The target is a hemerythrin-like domain-containing protein from unclassified Chloroflexota.

Target sequence: MTQTLPQVGHEHHERLLQHVNQLPEVADRLLTEPAAELRADVDGIAEFLTGTLVPHVDSAERTLYPELERMYQNRHSMSPMRREHVEVRRLVAEFAKLTAEIDAGHTSLGRTLALRRVLFQLYALLKIHLAEEEVYLRIVDHGVATDVADVLAAALDHPGFRTA

Starting minibinder sequence: MSDDEVLTPEELAAELRKLAEALFDVLKEFLGVSESQREKVVEALMKALAEQAKGGKGVPEVMDEIIEQFRN

Predicted starting complex, target first:
């Protein structure tokens, strides 16, 4: 059993993207279908958020981000990525709150619209976040080298990858 | 707005704008999209939200275009 940090990260990203790409579809159906008909889909999202996404977020903070910071001798801060995780956790908590209220029988159009909004916000944020994180995973795969460092520097000049 | 009431067309449009604005806020804060682009991007996202329900170019396609611009 020999999995490296990049291999674990790539495997989790593939799983995450499969679920992330379903979020807009469920969110759209919330407008046209009763929440009761979407219960299995919403439950599946809840399982993804708590069973896959949050553990990925926790793992990246414990292992991937410190490793990246160590590899570049703290010349590149992962604080922007950690700030994205703060918002991810906030949105996951809001999802759980809304679904708990609906499960308790407090269904309303307003709560359905709020749930739809949270799903789209999660989709947008996670697409951005995973695209950024995939760049970092590729850099770890290639190790630290002058040509790899040049690629990272070019990638980090984009607004979405700028350091704090 | 009451959670138990049906939204008027005007209220539904307001909710779509609220969502498009929330999505722009995500793009601005985490992808670095300029505030000067708010009106253009919000308009594109509102259109995408409406078209997604019809199977047209939706939020995923608009997001992919925006992210690609900022990746390169």
């Amino acid at each position: 059993m020999t999995q490296t940090l990049p291999q674990v990260g790539h495997e989790h990203h593939e799983r995450l993207l499969q679920h992330v790409n379903q979020l807009p579809e469920v969110a759209d159906r919330l407008l046209t279908e009763p929440a009761a008909e979407l219960r299995a889909d919403v439950d599946g999202i809840a399982e993804f958020l708590t069973g896959t996404l949050v553990p990925h977020v926790d793992s990246a903070e414990r292992t991937l981000y410190p490793e990246l910071e160590r590899m570049y001798q703290n010349r590149h801060s992962m604080s922007p990525m950690r700030r994205e995780h703060v918002e991810v956790r906030r949105l996951v908590a809001e999802f759980a709150k809304l679904t708990a209220e609906i499960d308790a029988g407090h269904t309303s159009l307003g709560r359905t619209l709020a749930l739809r909004r949270v799903l789209f916000q999660l989709y947008a944020l996670l697409k951005i976040h995973l695209a950024e994180e995939e760049v970092y995973l590729r850099i770890v795969d290639h190790g630290v080298a002058t040509d790899v460092a040049d690629v990272l520097a070019a990638a980090l000049d984009h607004p979405g990858f700028r350091t704090a | 707005m009451s959670d138990d009431e049906v939204l008027t067309p005007e209220e539904l449009a307001a909710e779509l704008r609220k969502l498009a604005e929330a999505l722009f806020d995500v793009l601005k804060e985490f992808l670095g999209v300029s505030e000067s682009q708010r009106e253009k991007v919000v308009e594109a996202l509102m259109k995408a939200l409406a078209e997604q329900a019809k199977g047209g170019k939706g939020v995923p396609e608009v997001m992919d275009e925006i992210i690609e611009q900022f990746r390169n």

All structures and binding effects described here were predicted by computation, and none is an experimental finding.

## Round 1: Met63→Val

Met63, in the binder's third helix, lay against the target's Tyr123 and Ala124. In silico, Met63→Val lowered affinity, so the starting design remained the parent, the best design so far. Valine reached both residues, but its short, branched side chain probably filled the space less well and suited the helix less.

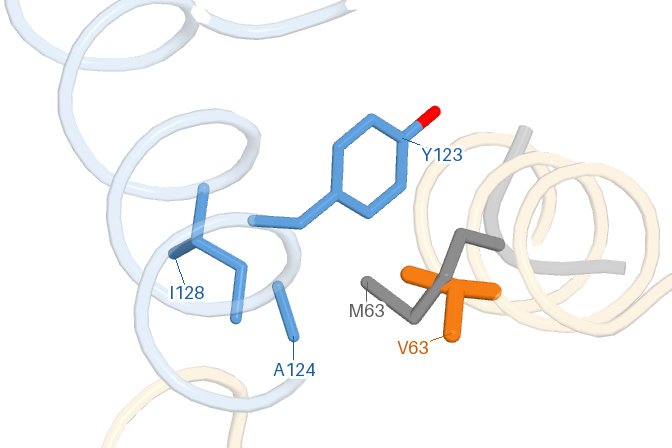
Met63→Val near the target's Tyr123, Ala124 and Ile128, with the old side chain gray, the new one orange and target residues blue. These views use one predicted model apiece and draw its polar contacts as dashes; some don't hold up in repeat predictions, and the text doesn't count them.

## Round 2: Leu19→Met

Leu19, in the binder's first helix, rested on the target's Arg117 and Phe120. Predicted recognition was far poorer in the Leu19→Met variant, which was dropped. Methionine kept both contacts and added the target's Arg116, while binder Gln52 lost its packing against target Asp28. The longer side chain may have disturbed the fit nearby.

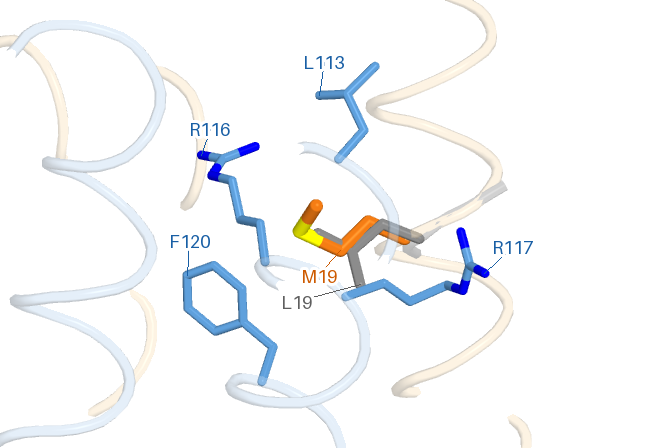
Leu19→Met with the target's Leu113, Arg116, Arg117 and Phe120.

## Round 3: Ala22→Ser

Ala22, in the binder's first helix, met the target's Arg117 and Gln121. The modelled effect of Ala22→Ser on binding was about neutral, and the parent was kept. Serine touched only Arg117, suggesting that the contact with Gln121 contributed little.

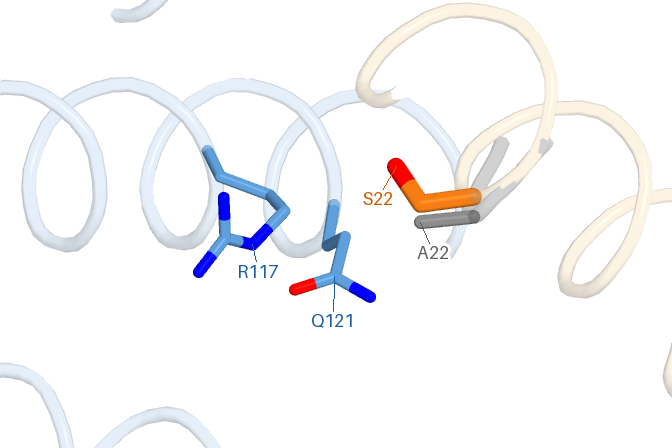
Ala22→Ser beside the target's Arg117 and Gln121.

## Round 4: Glu29→Lys

Glu29, late in the binder's first helix, only grazed the target's Arg83. Glu29→Lys was predicted to lower affinity and was not kept. Lysine found no steady partner. Elsewhere, binder Arg71 gained contact with the target's Leu156 and a salt bridge to Asp157, but binder Ile67 lost the target's Lys127 and Ile128. That lost packing may have outweighed the gains.

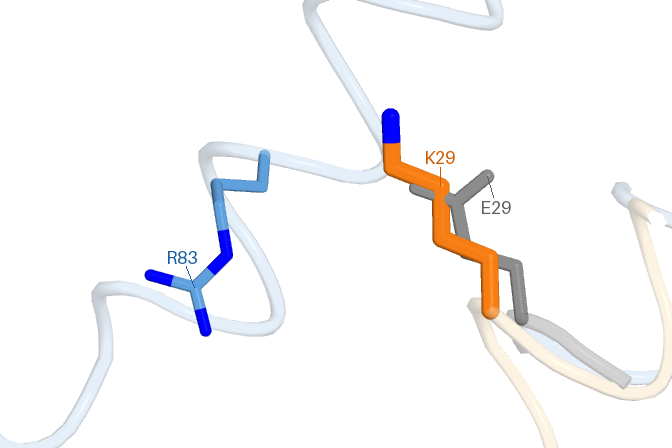
Glu29→Lys near the target's Arg83.

## Round 5: Gly32→Ile

Gly32, in the loop after the binder's first helix, had no lasting contact with the target. With Gly32→Ile, computed recognition fell far below the parent's, and glycine stayed. The variant could not be placed reliably on the target. Glycine allows backbone angles that isoleucine resists, and the turn may have needed them.

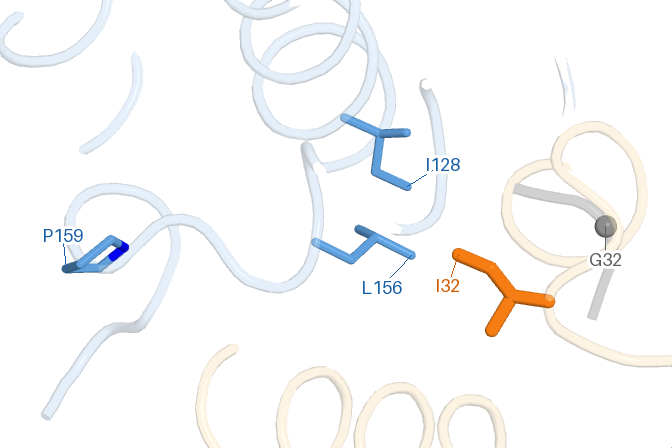
Gly32→Ile with the target's Ile128, Leu156 and Pro159.

## Round 6: Glu5→Ile

Glu5, in the binder's N-terminal loop, brushed the target's Leu109. The predicted effect of Glu5→Ile was strongly detrimental, and it was discarded. No dependable binding arrangement emerged, and so faint an original contact did not explain the loss.

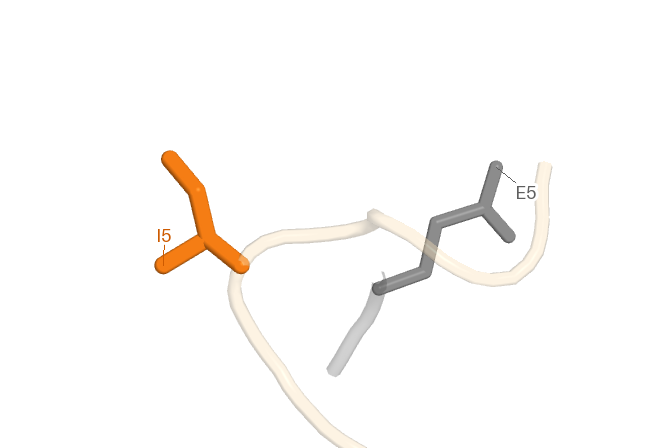
Glu5→Ile laid onto the parent's pose, with no target residue close enough to draw.

## Round 7: Leu16→Met and Asp64→Tyr

The binder's Leu16, in the first helix, had marginal contact with target Arg116, while its Asp64, in the third, formed a salt bridge with target Lys127. In silico, Leu16→Met with Asp64→Tyr lowered affinity sharply, and neither was kept. Neither new side chain engaged the target steadily. Losing the charge pair was a plausible cause, but the two mutations were not tested separately.

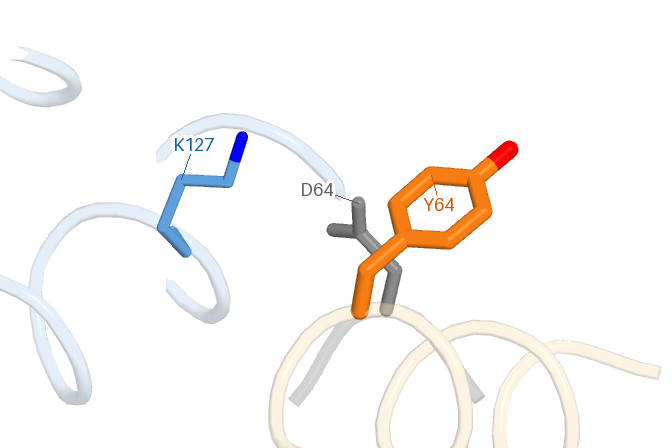
Asp64→Tyr near the target's Lys127.

## Round 8: Leu23→Ala

Leu23, in the binder's first helix, leaned on the target's Phe120. Modelled recognition in the Leu23→Ala variant roughly equalled that of the parent, which was retained. Alanine still touched Phe120, but the binder shifted. Its Leu7 moved from the target's Leu109 to Leu31, and its Leu19 from Arg117 to Arg116. Binder Leu27 gained target Ile128, while binder Gln52 lost its packing against Asp28. The new contacts apparently offset the losses.

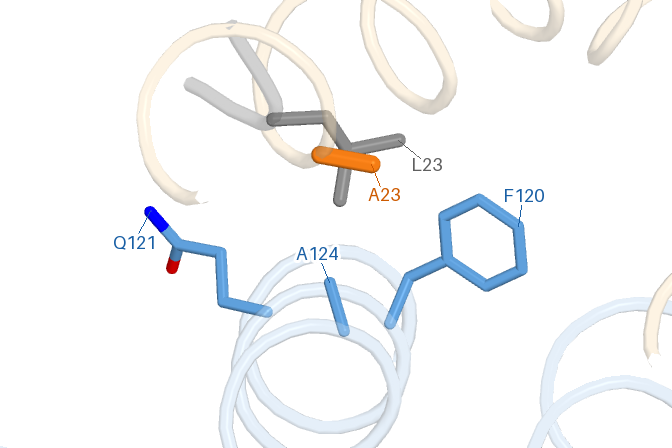
Leu23→Ala with the target's Phe120, Gln121 and Ala124.

## Round 9: Glu15→Gln

Glu15, in the binder's first helix, lay against the target's Leu113 and formed a salt bridge with Arg117. The computed effect of Glu15→Gln was severely detrimental, so the parent stood. The variant's position on the target was uncertain. Glutamine is nearly the same shape as glutamate but neutral, which pointed to the charge as the important feature.

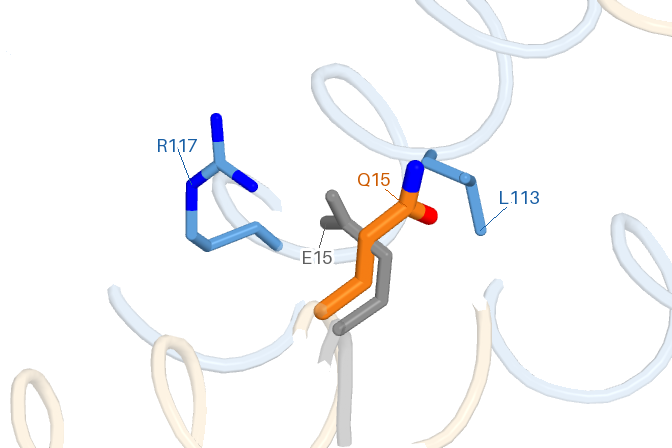
Glu15→Gln laid onto the parent's pose, beside the target's Leu113 and Arg117.

## Round 10: Phe30→Lys

Phe30, near the end of the binder's first helix, sat among the target's Glu84, Glu87 and Leu125. Phe30→Lys was predicted to lower affinity greatly and was set aside. No convincing complex formed, despite the acidic neighbours available to lysine. The site seemed to need a broad hydrophobic ring against Leu125 and the glutamates' carbon stems.

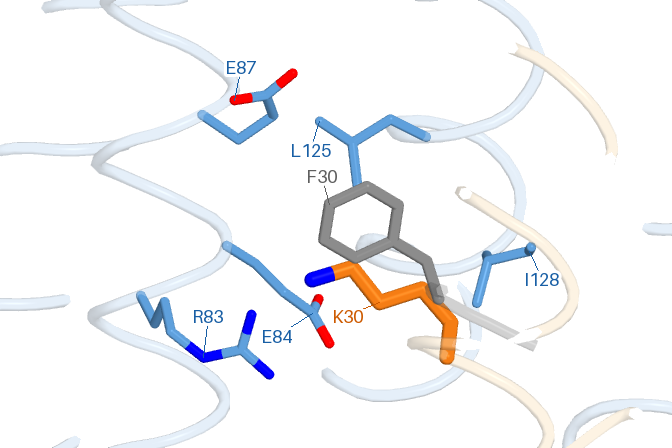
Phe30→Lys with the target's Arg83, Glu84, Glu87, Leu125 and Ile128.

## Round 11: Leu31→Ser

The binder's neighbouring Leu31 contacted the target's Ile128. In the Leu31→Ser variant, predicted recognition was much poorer, and leucine was retained. Serine still touched Ile128, but the binder moved and its Ile67 lost the target's Lys127. A small polar residue probably could not supply the hydrophobic bulk that held this end in place.

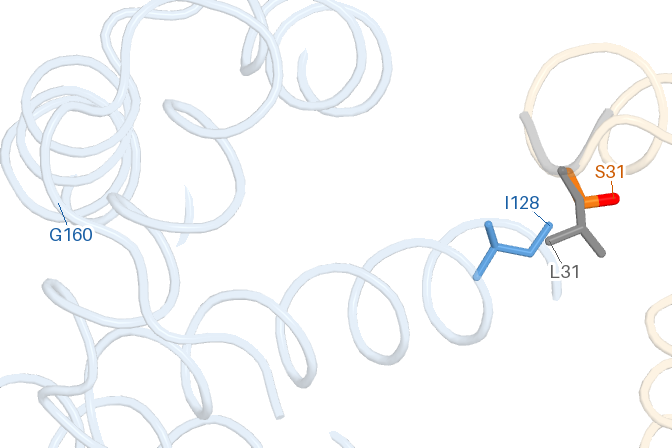
Leu31→Ser with the target's Ile128 and Gly160.

## Round 12: Phe30→His

Phe30→His replaced the binder's ring lying against the target's Glu84, Glu87 and Leu125. Its modelled effect was strongly detrimental, and it was not kept. As with lysine, the binder had no reliable placement. Histidine is aromatic but smaller and more polar, so a ring alone appeared insufficient.

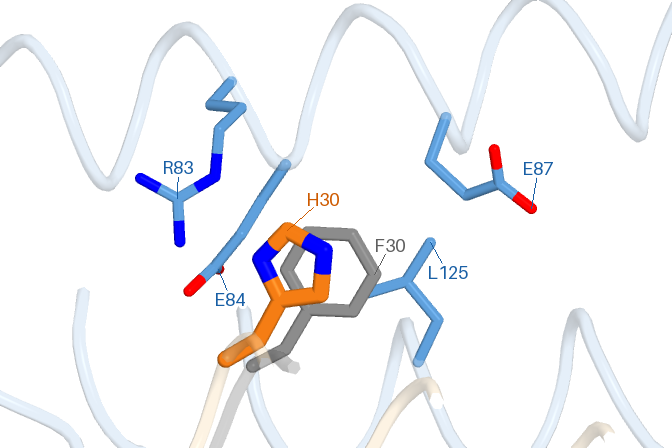
Phe30→His laid onto the parent's pose, with the target's Arg83, Glu84, Glu87 and Leu125.

## Round 13: Glu15→Pro

Glu15→Pro replaced the binder residue that touched the target's Leu113 and paired with Arg117. In silico, it lowered affinity steeply, leaving the parent unchanged. The binding arrangement was again unresolved. Like glutamine, proline removed the negative charge, and it may also have distorted the helix.

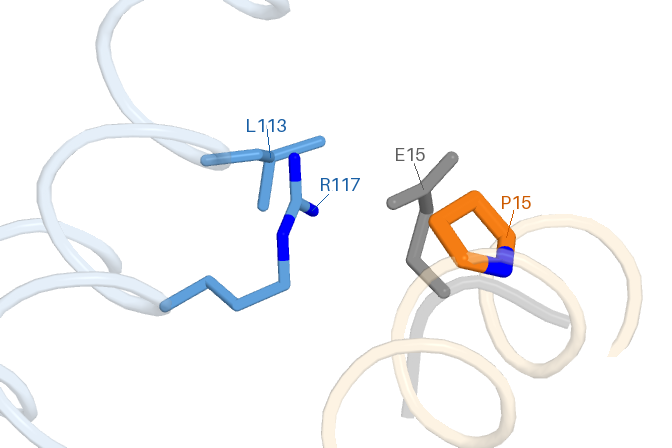
Glu15→Pro laid onto the parent's pose, near the target's Leu113 and Arg117.

## Round 14: Val26→Ile

Val26, in the binder's first helix, rested against the target's Ala124 and Leu125. Predicted recognition improved in the Val26→Ile variant, which became the parent. Isoleucine kept both contacts and reached the target's Gln121, as did binder Leu23. The extra carbon likely filled spare room while preserving valine's branched shape.

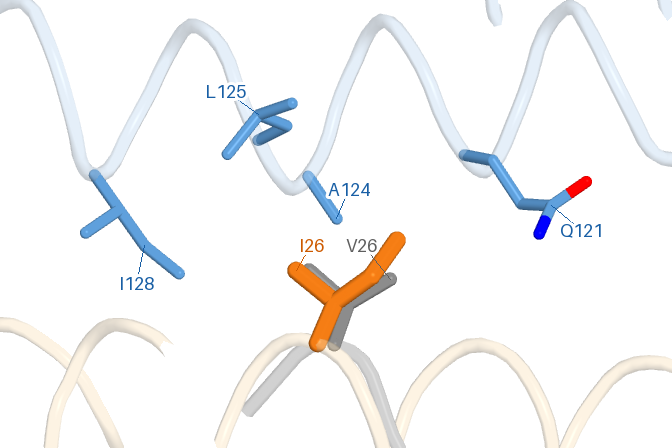
Val26→Ile with the target's Gln121, Ala124, Leu125 and Ile128.

## Round 15: Arg71→Leu

Arg71, at the end of the binder's third helix, had no steady target contact in the current parent, though it had contacts in the starting design. The computed effect of Arg71→Leu was favorable, and it was carried forward. Leucine settled against the target's Ala131 and Glu132, and binder Met63 gained target Ile128. A compact hydrophobic side chain probably seated this helix better than a long, mobile, charged one.

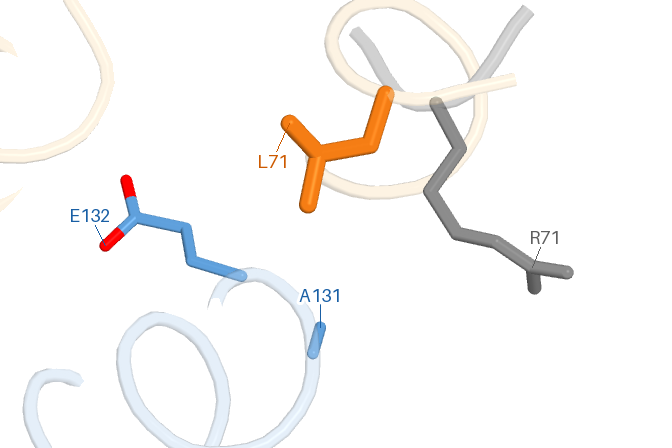
Arg71→Leu beside the target's Ala131 and Glu132.

## Round 16: Ile26→Met and Gln52→Tyr

The binder's Ile26 touched the target's Gln121, Ala124 and Leu125, while Gln52, in its second helix, lay against target Asp28 and hydrogen-bonded to it. Together, Ile26→Met and Gln52→Tyr were predicted to lower affinity, and both were dropped. Methionine lost Ala124, and tyrosine touched Asp28 without the hydrogen bond. Binder Ala22 also lost Gln121, although binder Leu7 gained target Leu113. Either mutation could have been responsible.

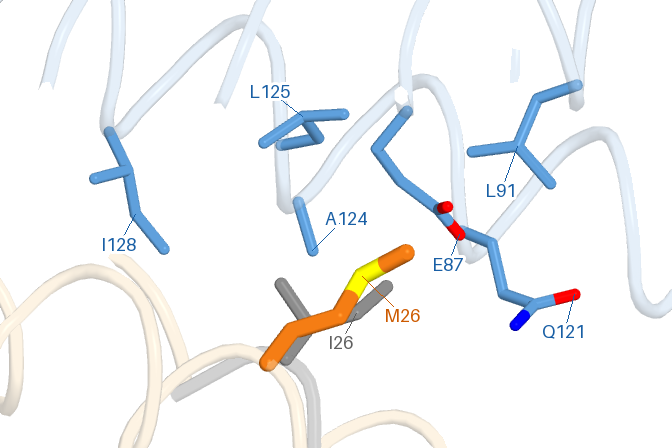
Ile26→Met with the target's Glu87, Leu91, Gln121, Ala124, Leu125 and Ile128.

## Round 17: Met63→Gly

In this parent, binder Met63 spanned the target's Ala124 and Ile128. Modelled recognition was far poorer in the Met63→Gly variant, so methionine stayed. Glycine made no lasting contact and may have loosened the helix. Together with the milder loss from valine, this suggested a need for a long hydrophobic side chain.

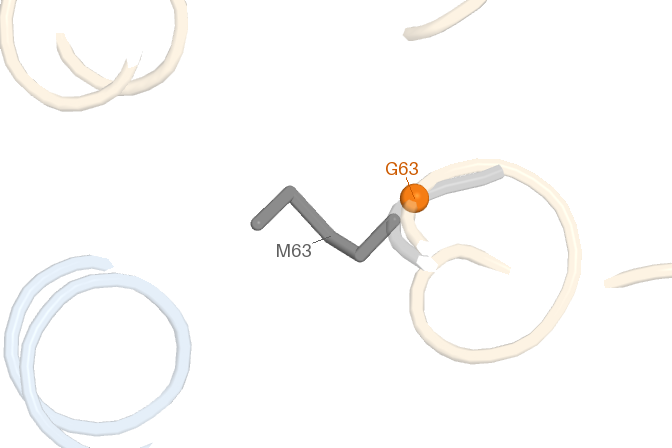
Met63→Gly with the old binder laid onto the new pose and no target residue close enough to draw.

## Round 18: Leu19→Thr and Glu29→Arg

Binder Leu19 lay against the target's Arg117 and Phe120, and binder Glu29 by now formed a salt bridge with target Arg83. The predicted effect of Leu19→Thr with Glu29→Arg was favorable, and the double variant became the parent. Threonine kept both contacts, while arginine paired with the target's Glu87. Binder Leu7 gained target Leu113, and binder Gln52 moved its hydrogen bond from Asp28 to the backbone of target Pro24.

Arginine may have reached a partner that lysine missed in round 4, and threonine may have fitted where methionine was too long. Neither mutation could be credited alone.

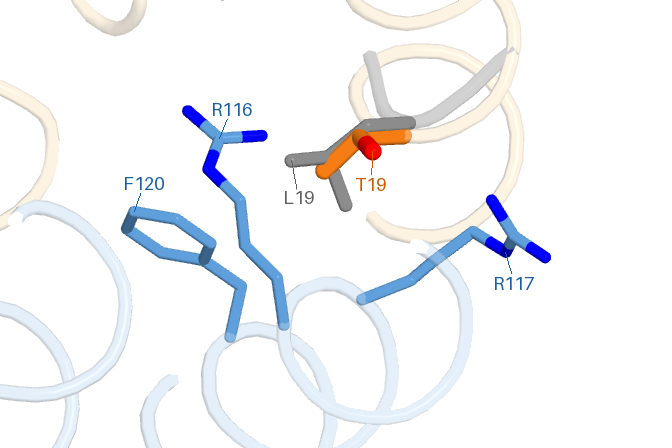
Leu19→Thr with the target's Arg116, Arg117 and Phe120.

## Round 19: Ala22→Leu

Binder Ala22 still met the target's Arg117 and Gln121. In silico, Ala22→Leu left affinity essentially unaltered and was not adopted. Leucine touched the same pair, while binder Glu15 gained packing against Arg117 and binder Thr19 lost it. With serine also neutral, the position seemed tolerant of both size and polarity.

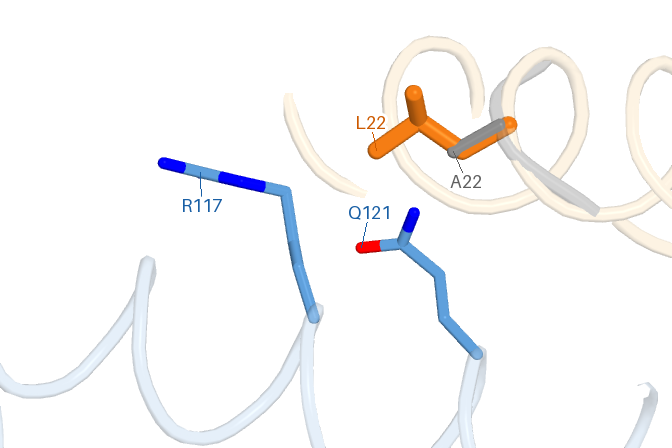
Ala22→Leu beside the target's Arg117 and Gln121.

## The final design and what the predictions favored

The best design came from round 18 and carried Leu19→Thr, Val26→Ile, Glu29→Arg and Arg71→Leu. It was predicted to bind far better than the starting design, with a confidently modelled interface.

Final sequence: MSDDEVLTPEELAAELRKTAEALFDILKRFLGVSESQREKVVEALMKALAEQAKGGKGVPEVMDEIIEQFLN

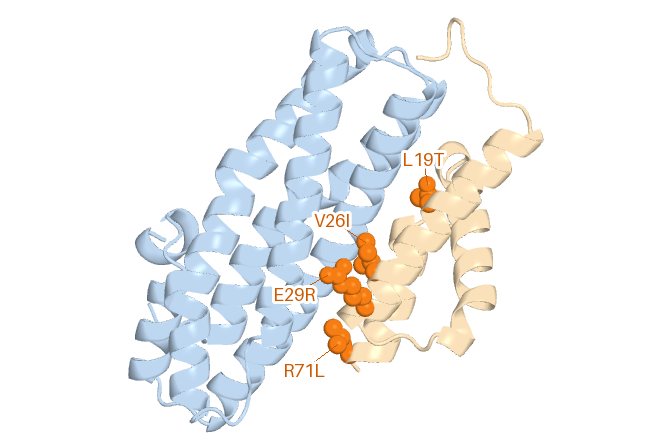
The final complex, with the target pale blue, the binder pale orange and side chains that differ from the start as orange spheres.

The predictions favored hydrophobic coverage of the target helix bearing Phe120, Ala124, Leu125, Ile128 and Ala131. On the binder, that meant a branched isoleucine at 26, a nonpolar ring at 30, leucines at 31 and 71, and a long methionine at 63. Positions 22 and 23 tolerated substitutions without a predicted gain.

Around this core, the predictions favored charge pairs, most clearly binder Glu15 with target Arg117. Binder Asp64 with target Lys127 was supported only by a double mutation, as was binder Arg29 with target Glu87, which came together with the compact Thr19.

They disfavored removing the charge at binder position 15, placing polar residues at 30 or 31, and shortening the side chain at 63. Methionine at 19, lysine at 29 and isoleucine at loop positions 5 or 32 also weakened predicted binding, even though the original residues at those loop positions had little or no contact with the target.